Student: The target is the thiamine biosynthesis protein ThiS from Aquabacterium.

Target sequence: MPASAGGRHPFTRQDHVMSHSDELTIHTDRGPLTLRAGSTLADAVDLVLAGTDRDPASVATAVNGGFVPRDARARHVLADGDAVLCFSPITGG

Starting nanobody, numbered sequentially: EVQLVESGGGLVQAGGSLRLSCVASGITLGDFGDAWYRQPPGNERDWVATISIYGTNYADSVKGRFTVSRDNAKNTLYLQMNSLEPEDTATYYCWDMLRMIWGQGTLVTVSS

Predicted structure:
Amino acid sequence: MPASAGGRHPFTRQDHVMSHSDELTIHTDRGPLTLRAGSTLADAVDLVLAGTDRDPASVATAVNGGFVPRDARARHVLADGDAVLCFSPITGG
Amino acid sequence: EVQLVESGGGLVQAGGSLRLSCVASGITLGDFGDAWYRQPPGNERDWVATISIYGTNYADSVKGRFTVSRDNAKNTLYLQMNSLEPEDTATYYCWDMLRMIWGQGTLVTVSS
């Protein structure tokens, strides 16, 4: 059964196939997360900290090894494959 | 220079156990997202386990069988692998997410 390469789709297939998926996967310190395209670092932090007692203001963040300040998170748009790390700004060695 | 060096891989029978080590030099490991990934033959690297500010986290396929830990005095990340299955066959890598540094990998082969 060759793939349903066609499937039953109208014609948004071209956008879907040729551009970007509607989802992206990022790598976090809690494992991979799937987000909608256009999601920001703020969105990712909310998901990573969900179910914990940690406040987004209580963590520092980096994307692909580069620090992103708290007030920039909401405008930092993520890309597929980004590595997102949350860490404690007051954790000394 | 900064390096991560994995060791402890080898050939093991299904049901067996192995302990992998990842020794860091040039950096100090911490709660900054130190992780194990694995790459099965012919496949992409898959996340296995992370130790971070949240403690430890595991991929569903290894929960209950694998344990990640860190020895700060030895600057070493460990992966204890129990109840190994042939599907666990892969090259295992450690990854420091803050510094974006991978180790060279250690091969684990699980025979049936």

Tutor: The structures and changes in binding discussed here all come from computation, not measurement.

Student: What does Phe32Ser do, in the binder's CDR1?

Tutor: Predicted affinity stays about the same. The phenylalanine rests against the target's Phe87, whereas serine only grazes Leu85 and Phe87. The aromatic contact seems dispensable, and the starting design remains the current lead.

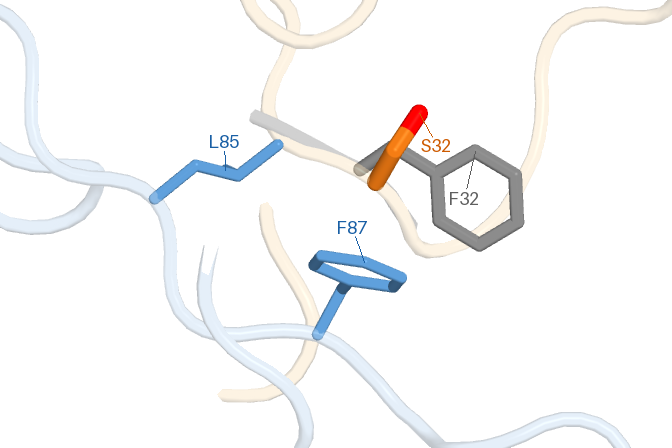
Phe32Ser beside target Leu85 and Phe87, with the old side chain gray, the new one orange and the target's residues blue. Here and below, any dashes link polar atoms that lie close in one sampled model; the text goes by what most predictions agree on, which may be fewer bonds.

Student: And Met97Ile, in CDR3?

Tutor: That variant is predicted to bind far worse. Met97 lies against the target's Thr28, Asp29 and Leu85, but with isoleucine the binder cannot be placed reliably. Both side chains are hydrophobic, so shape may be the issue: methionine is long and flexible, while isoleucine branches right next to the backbone.

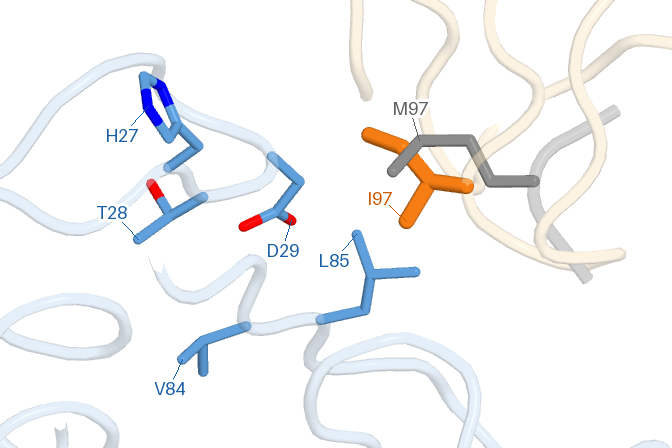
Met97Ile with target His27, Thr28, Asp29, Val84 and Leu85.

Student: What about Thr50Asp, in CDR2?

Tutor: Predicted affinity falls sharply. Thr50 touches the target's Asp29, and the replacement leaves no dependable model of the complex. A likely reason is repulsion, since it would put one negative charge beside another.

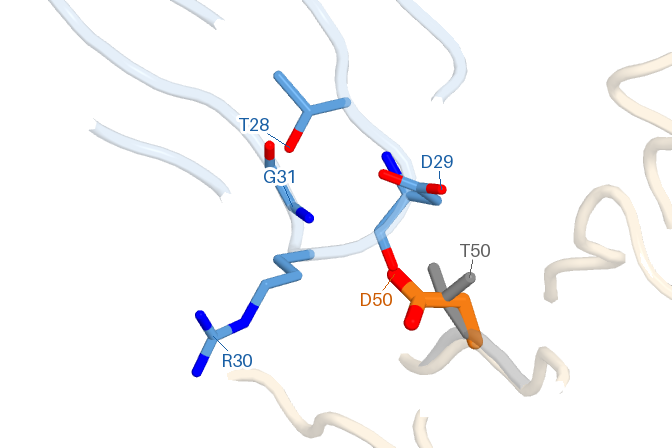
Thr50Asp laid onto the earlier design's pose, near target Asp29 and Arg30.

Student: Suppose Met97Leu and Leu98Val are made together.

Tutor: The pair brings a large decrease in predicted affinity. In the current lead, these CDR3 neighbors share the target's Leu85, with Met97 also reaching Thr28 and Asp29, and Leu98 reaching Phe87. The variant's placement is uncertain. Both replacements shorten a side chain and could loosen the fit, but this variant cannot tell us which matters.

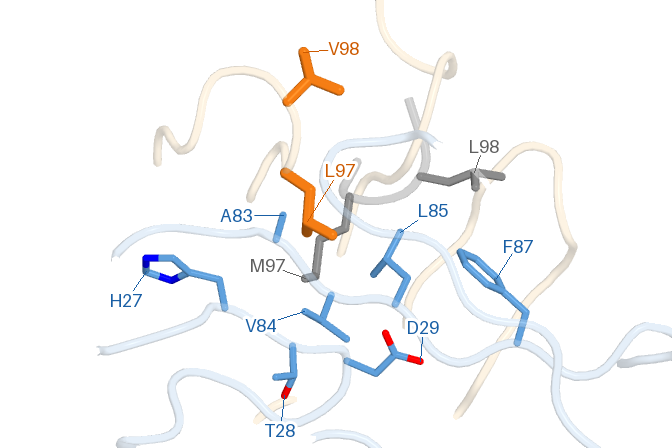
Met97Leu and Leu98Val with target Thr28, Asp29, Leu85 and Phe87.

Student: How does Asn57Arg fare, back in CDR2?

Tutor: It is predicted to bind much worse. Asn57 sits against the target's Arg30, and no convincing arrangement emerges with arginine in its place. A long, positive side chain could both crowd and repel that target arginine.

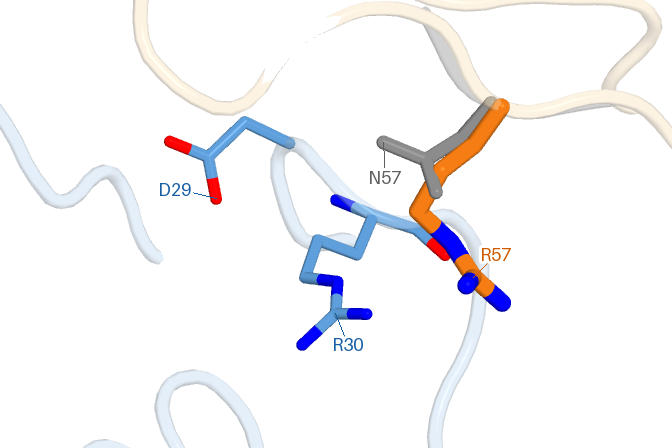
Asn57Arg laid onto the earlier design's pose, beside target Asp29 and Arg30.

Student: What happens with Asn57Phe plus Leu98Asp?

Tutor: Predicted affinity decreases steeply, and the modelled complex is unreliable. A bulky ring replaces the small amide next to the target's Arg30, while a charge replaces the leucine against its Leu85 and Phe87. Burying aspartate on a hydrophobic surface is usually costly, though either replacement could be responsible.

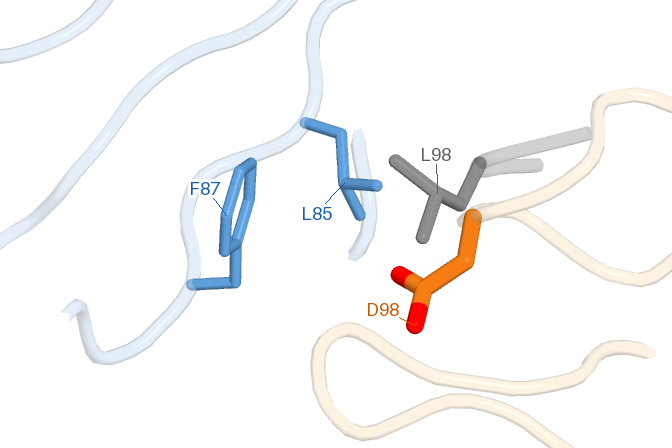
Leu98Asp laid onto the earlier design's pose, with target Leu85 and Phe87.

Student: And Asn57His alone?

Tutor: Here predicted affinity falls a long way. Histidine can hydrogen bond much as asparagine does, yet the contact with the target's Arg30 gives way to a complex with no well-defined geometry. Together with the arginine result, this suggests that position 57 has little tolerance for larger side chains.

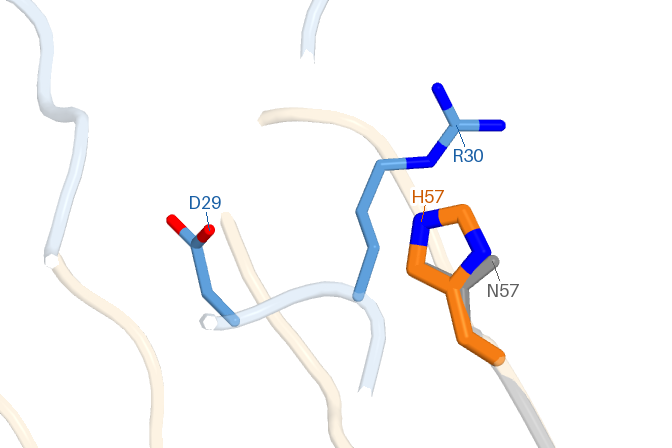
Asn57His laid onto the earlier design's pose, next to target Asp29 and Arg30.

Student: What does Leu98Val do by itself?

Tutor: The nanobody is predicted to bind far worse, and where it sits becomes unclear. Valine is shorter than leucine and may fail to reach the target's Leu85 and Phe87. This replacement is enough to account for the earlier result with Met97Leu, so the effect of leucine at 97 remains unknown.

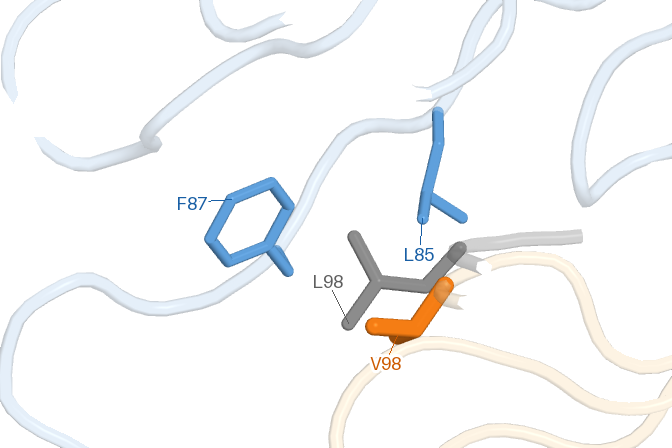
Leu98Val laid onto the earlier design's pose, facing target Leu85 and Phe87.

Student: What about Phe32Leu?

Tutor: There is a large fall in predicted affinity, with no trustworthy pose. Losing the ring's contact with the target's Phe87 is an unconvincing explanation, because serine is tolerated here. The contacts do not account for the difference.

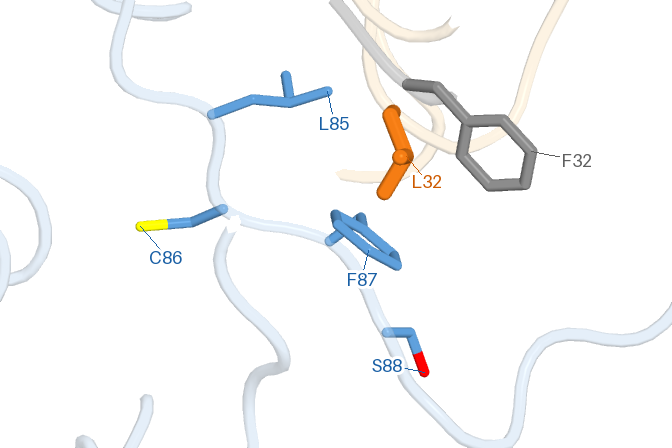
Phe32Leu laid onto the earlier design's pose, near target Leu85, Cys86 and Phe87.

Student: How does Ser52Phe compare, in CDR2?

Tutor: Predicted affinity is essentially unchanged. Serine touches the target's Asp29, and phenylalanine extends that to Leu85 and Phe87. The binder shifts, bringing its Phe32 against target Ala62, Gly65 and Ala83. Meanwhile, binder Trp47, Ile53 and Tyr54 lose their contacts with target Pro32, Arg54 and Asp29, respectively. The gains and losses appear to cancel, and the starting design is still the current lead.

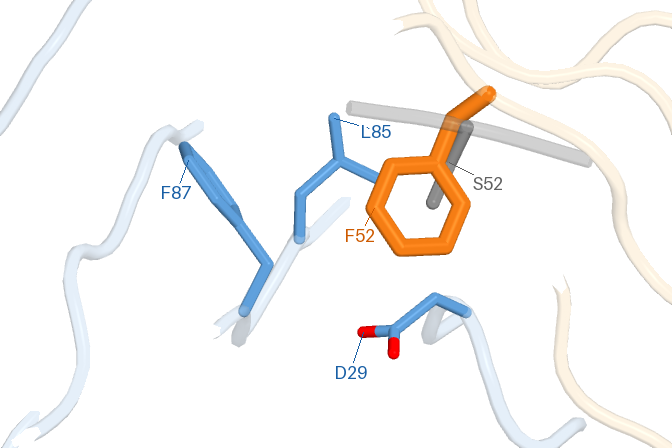
Ser52Phe with the old binder laid onto the new pose, showing target Asp29, Leu85 and Phe87.

Student: What comes of combining Tyr54Leu and Asn57Asp in that loop?

Tutor: Predicted affinity increases, and this variant becomes the current lead. Tyr54 touches the target's Asp29, Arg30, Val48, Leu49 and Thr52, while the smaller leucine keeps only Asp29, Arg30 and Leu49. Asp57 stays against Arg30 and adds a salt bridge to it, and the pose shifts. Either the charge pairing or an easier fit at 54 could be helping; this variant cannot separate them.

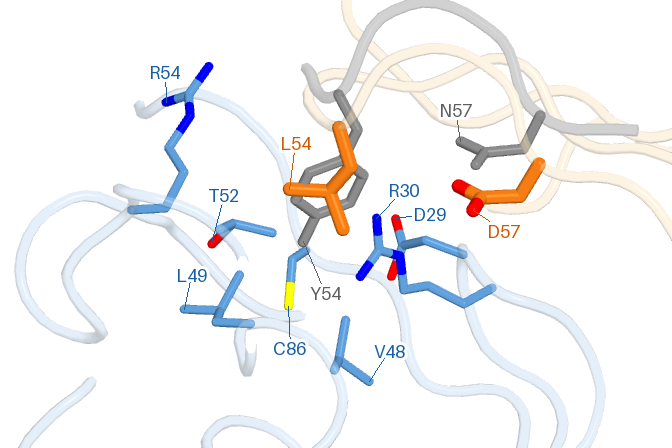
Tyr54Leu and Asn57Asp with target Asp29, Arg30, Val48, Leu49 and Thr52.

Student: From there, what does Met100Pro do in CDR3?

Tutor: It is predicted to bind much worse than the current lead. Methionine spans the target's Asn64 and Ala83, whereas proline retains only Asn64. Proline has less reach and also constrains the backbone, and either property could spoil the fit of the loop.

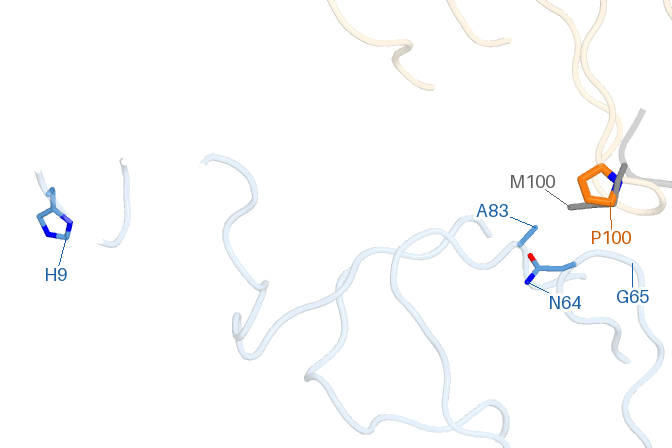
Met100Pro beside target Asn64, Gly65 and Ala83.

Student: And Asp31Asn, in CDR1, together with Met97Tyr?

Tutor: Predicted affinity decreases greatly. Binder residue 31 has no lasting contact with the target in either form. In the current lead Met97 touches the target's Thr28; tyrosine keeps that contact, hydrogen bonds to the Thr28 backbone and reaches Leu85. However, binder Trp95 loses target Ala83, and binder Leu98 loses Leu85. The ring may be displacing its neighbors, although an effect of Asp31Asn cannot be excluded.

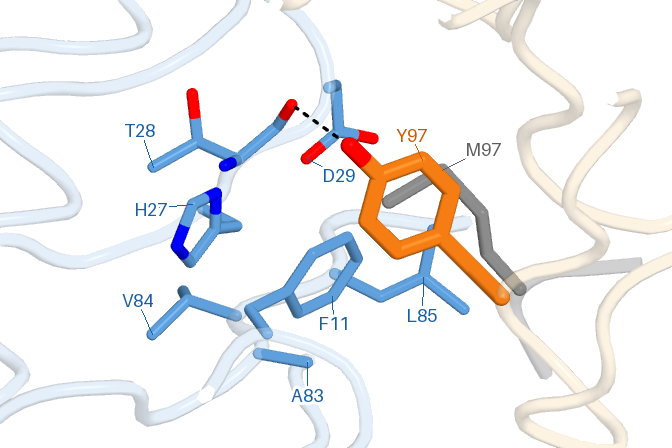
Met97Tyr with target His27, Thr28, Ala83 and Leu85.

Student: What about Gly33Arg, in CDR1, with Met100Trp?

Tutor: This combination is predicted to bind far worse. Gly33 only brushes the target's Leu85, while arginine lies against both Leu85 and Asp29, without a salt bridge. Trp100 keeps methionine's contact with target Ala83 but gives up Asn64, and binder Trp95 loses Ala83. Both replacements add bulk, so crowding is plausible, but neither can be singled out.

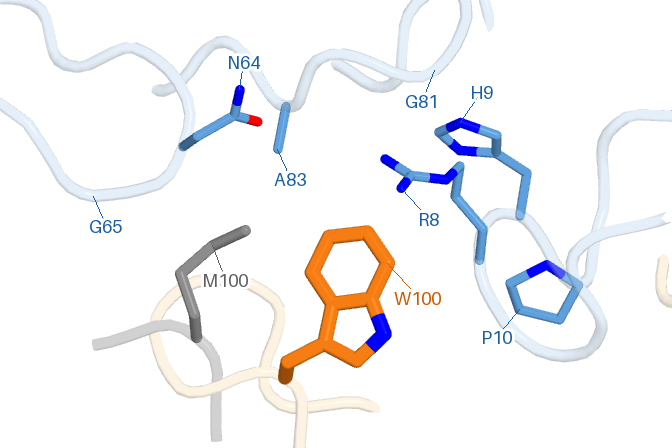
Met100Trp near target Pro10, Asn64, Gly65 and Ala83.

Student: What if Asp57Asn restores the original residue there?

Tutor: Predicted affinity rises, making this the current lead. Asn57 still touches the target's Arg30, though the salt bridge is gone, and binder Ser52 gains a hydrogen bond to target Asp29. Removing a negative charge near Asp29 may favor that bond, and exposed salt bridges often contribute little. The design now differs from the start only by Tyr54Leu, so that replacement earns the credit for the earlier gain.

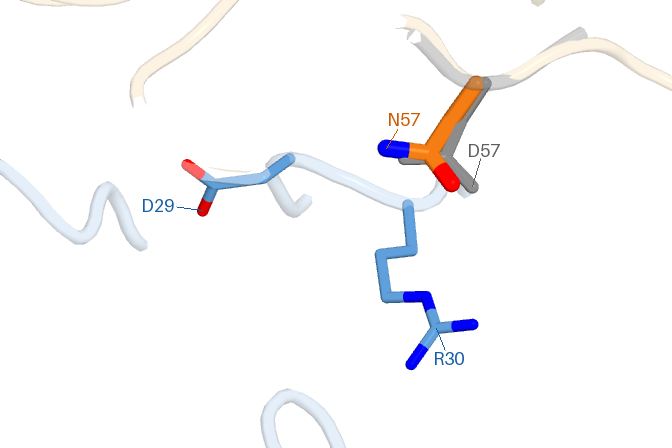
Asp57Asn beside target Asp29 and Arg30.

Student: How does Leu98Met fare?

Tutor: The variant is predicted to bind better and takes over as the current lead. Leu98 by now contacts just the target's Leu85, whereas methionine reaches Ala62, Gly65, Leu85 and Phe87. Its longer, flexible chain seems to cover this largely nonpolar patch more fully, which fits the poor result with the shorter valine.

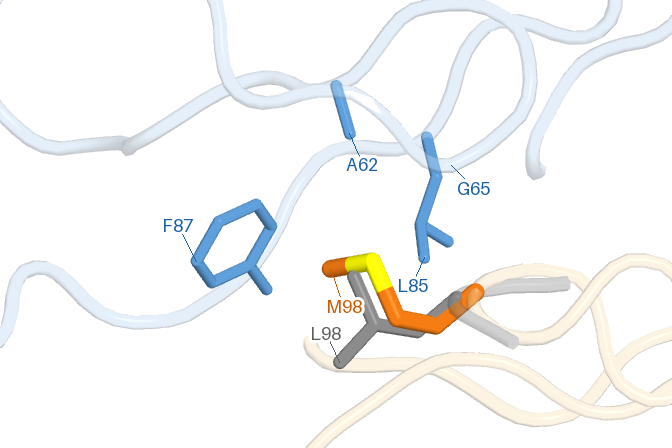
Leu98Met with target Ala62, Gly65, Leu85 and Phe87.

Student: And Ile101Leu, further along CDR3?

Tutor: Predicted affinity hardly changes. Neither side chain makes a persistent contact with the target, so a swap between these similar residues probably has little to act on. The current lead keeps Ile101.

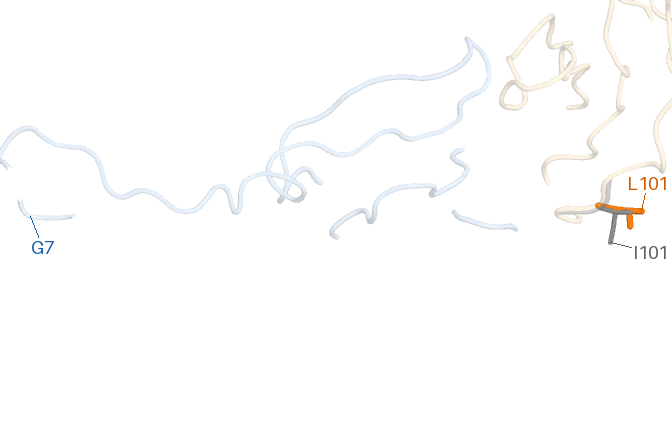
Ile101Leu shown with target Gly7.

Student: What does Leu54Tyr do in this background?

Tutor: Predicted affinity falls steeply. Leu54 nestles against the target's Asp29, Arg30 and Leu49, and with tyrosine the binder's position becomes uncertain. This agrees with the earlier preference for leucine, perhaps because the larger ring fits less easily. The starting design does accommodate tyrosine, though, so the contacts do not explain the size of the loss.

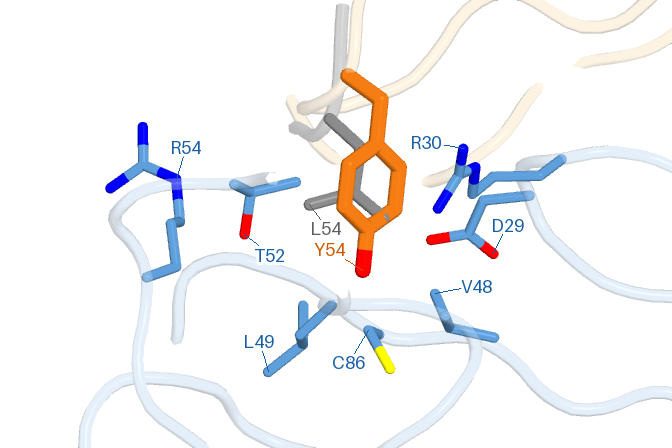
Leu54Tyr with target Asp29, Arg30, Val48, Leu49 and Thr52.

Student: Which design is best overall?

Tutor: The one carrying Tyr54Leu and Leu98Met. It is predicted to bind far better than the starting nanobody, and its interface is modelled with confidence.

Final sequence: EVQLVESGGGLVQAGGSLRLSCVASGITLGDFGDAWYRQPPGNERDWVATISILGTNYADSVKGRFTVSRDNAKNTLYLQMNSLEPEDTATYYCWDMMRMIWGQGTLVTVSS

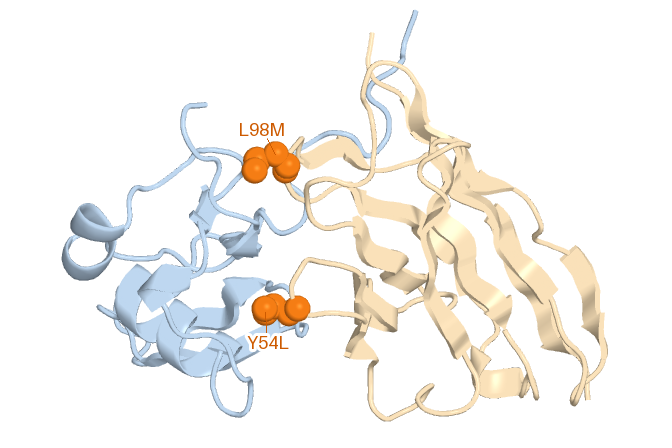
The whole final complex, with the target pale blue, the binder pale orange and the side chains that differ from the start as orange spheres.

Student: So what does this target want from a binder?

Tutor: The predictions favor long, flexible, nonpolar side chains in CDR3, set against the target's strands and adjoining loops. Binder Met98 covers target Ala62, Gly65, Leu85 and Phe87, Met97 meets Thr28 and Leu85, and Met100 meets Pro10, Asn64 and Ala83. Around them, binder Trp95, Tyr37 and Trp102 gather at target Phe11, although those aromatic residues are untested.

At the target's Asp29 and Arg30 loop, the predictions favor compact, uncharged side chains in CDR2: Thr50, Asn57 and Leu54, which also reaches the helical Leu49. Binder Ser52 supplies a hydrogen bond to Asp29, though phenylalanine is tolerated there in the starting design.

The replacements to avoid, on these predictions, are aspartate at binder position 50, arginine or histidine at 57, tyrosine at 54, isoleucine at 97, valine at 98, proline at 100 and, for unclear reasons, leucine at 32. Added bulk at 33, 97 and 100 is suspect, but appears only in paired replacements. A new salt bridge or hydrogen bond does not by itself raise predicted affinity, so judge each replacement by what happens to the neighboring contacts too.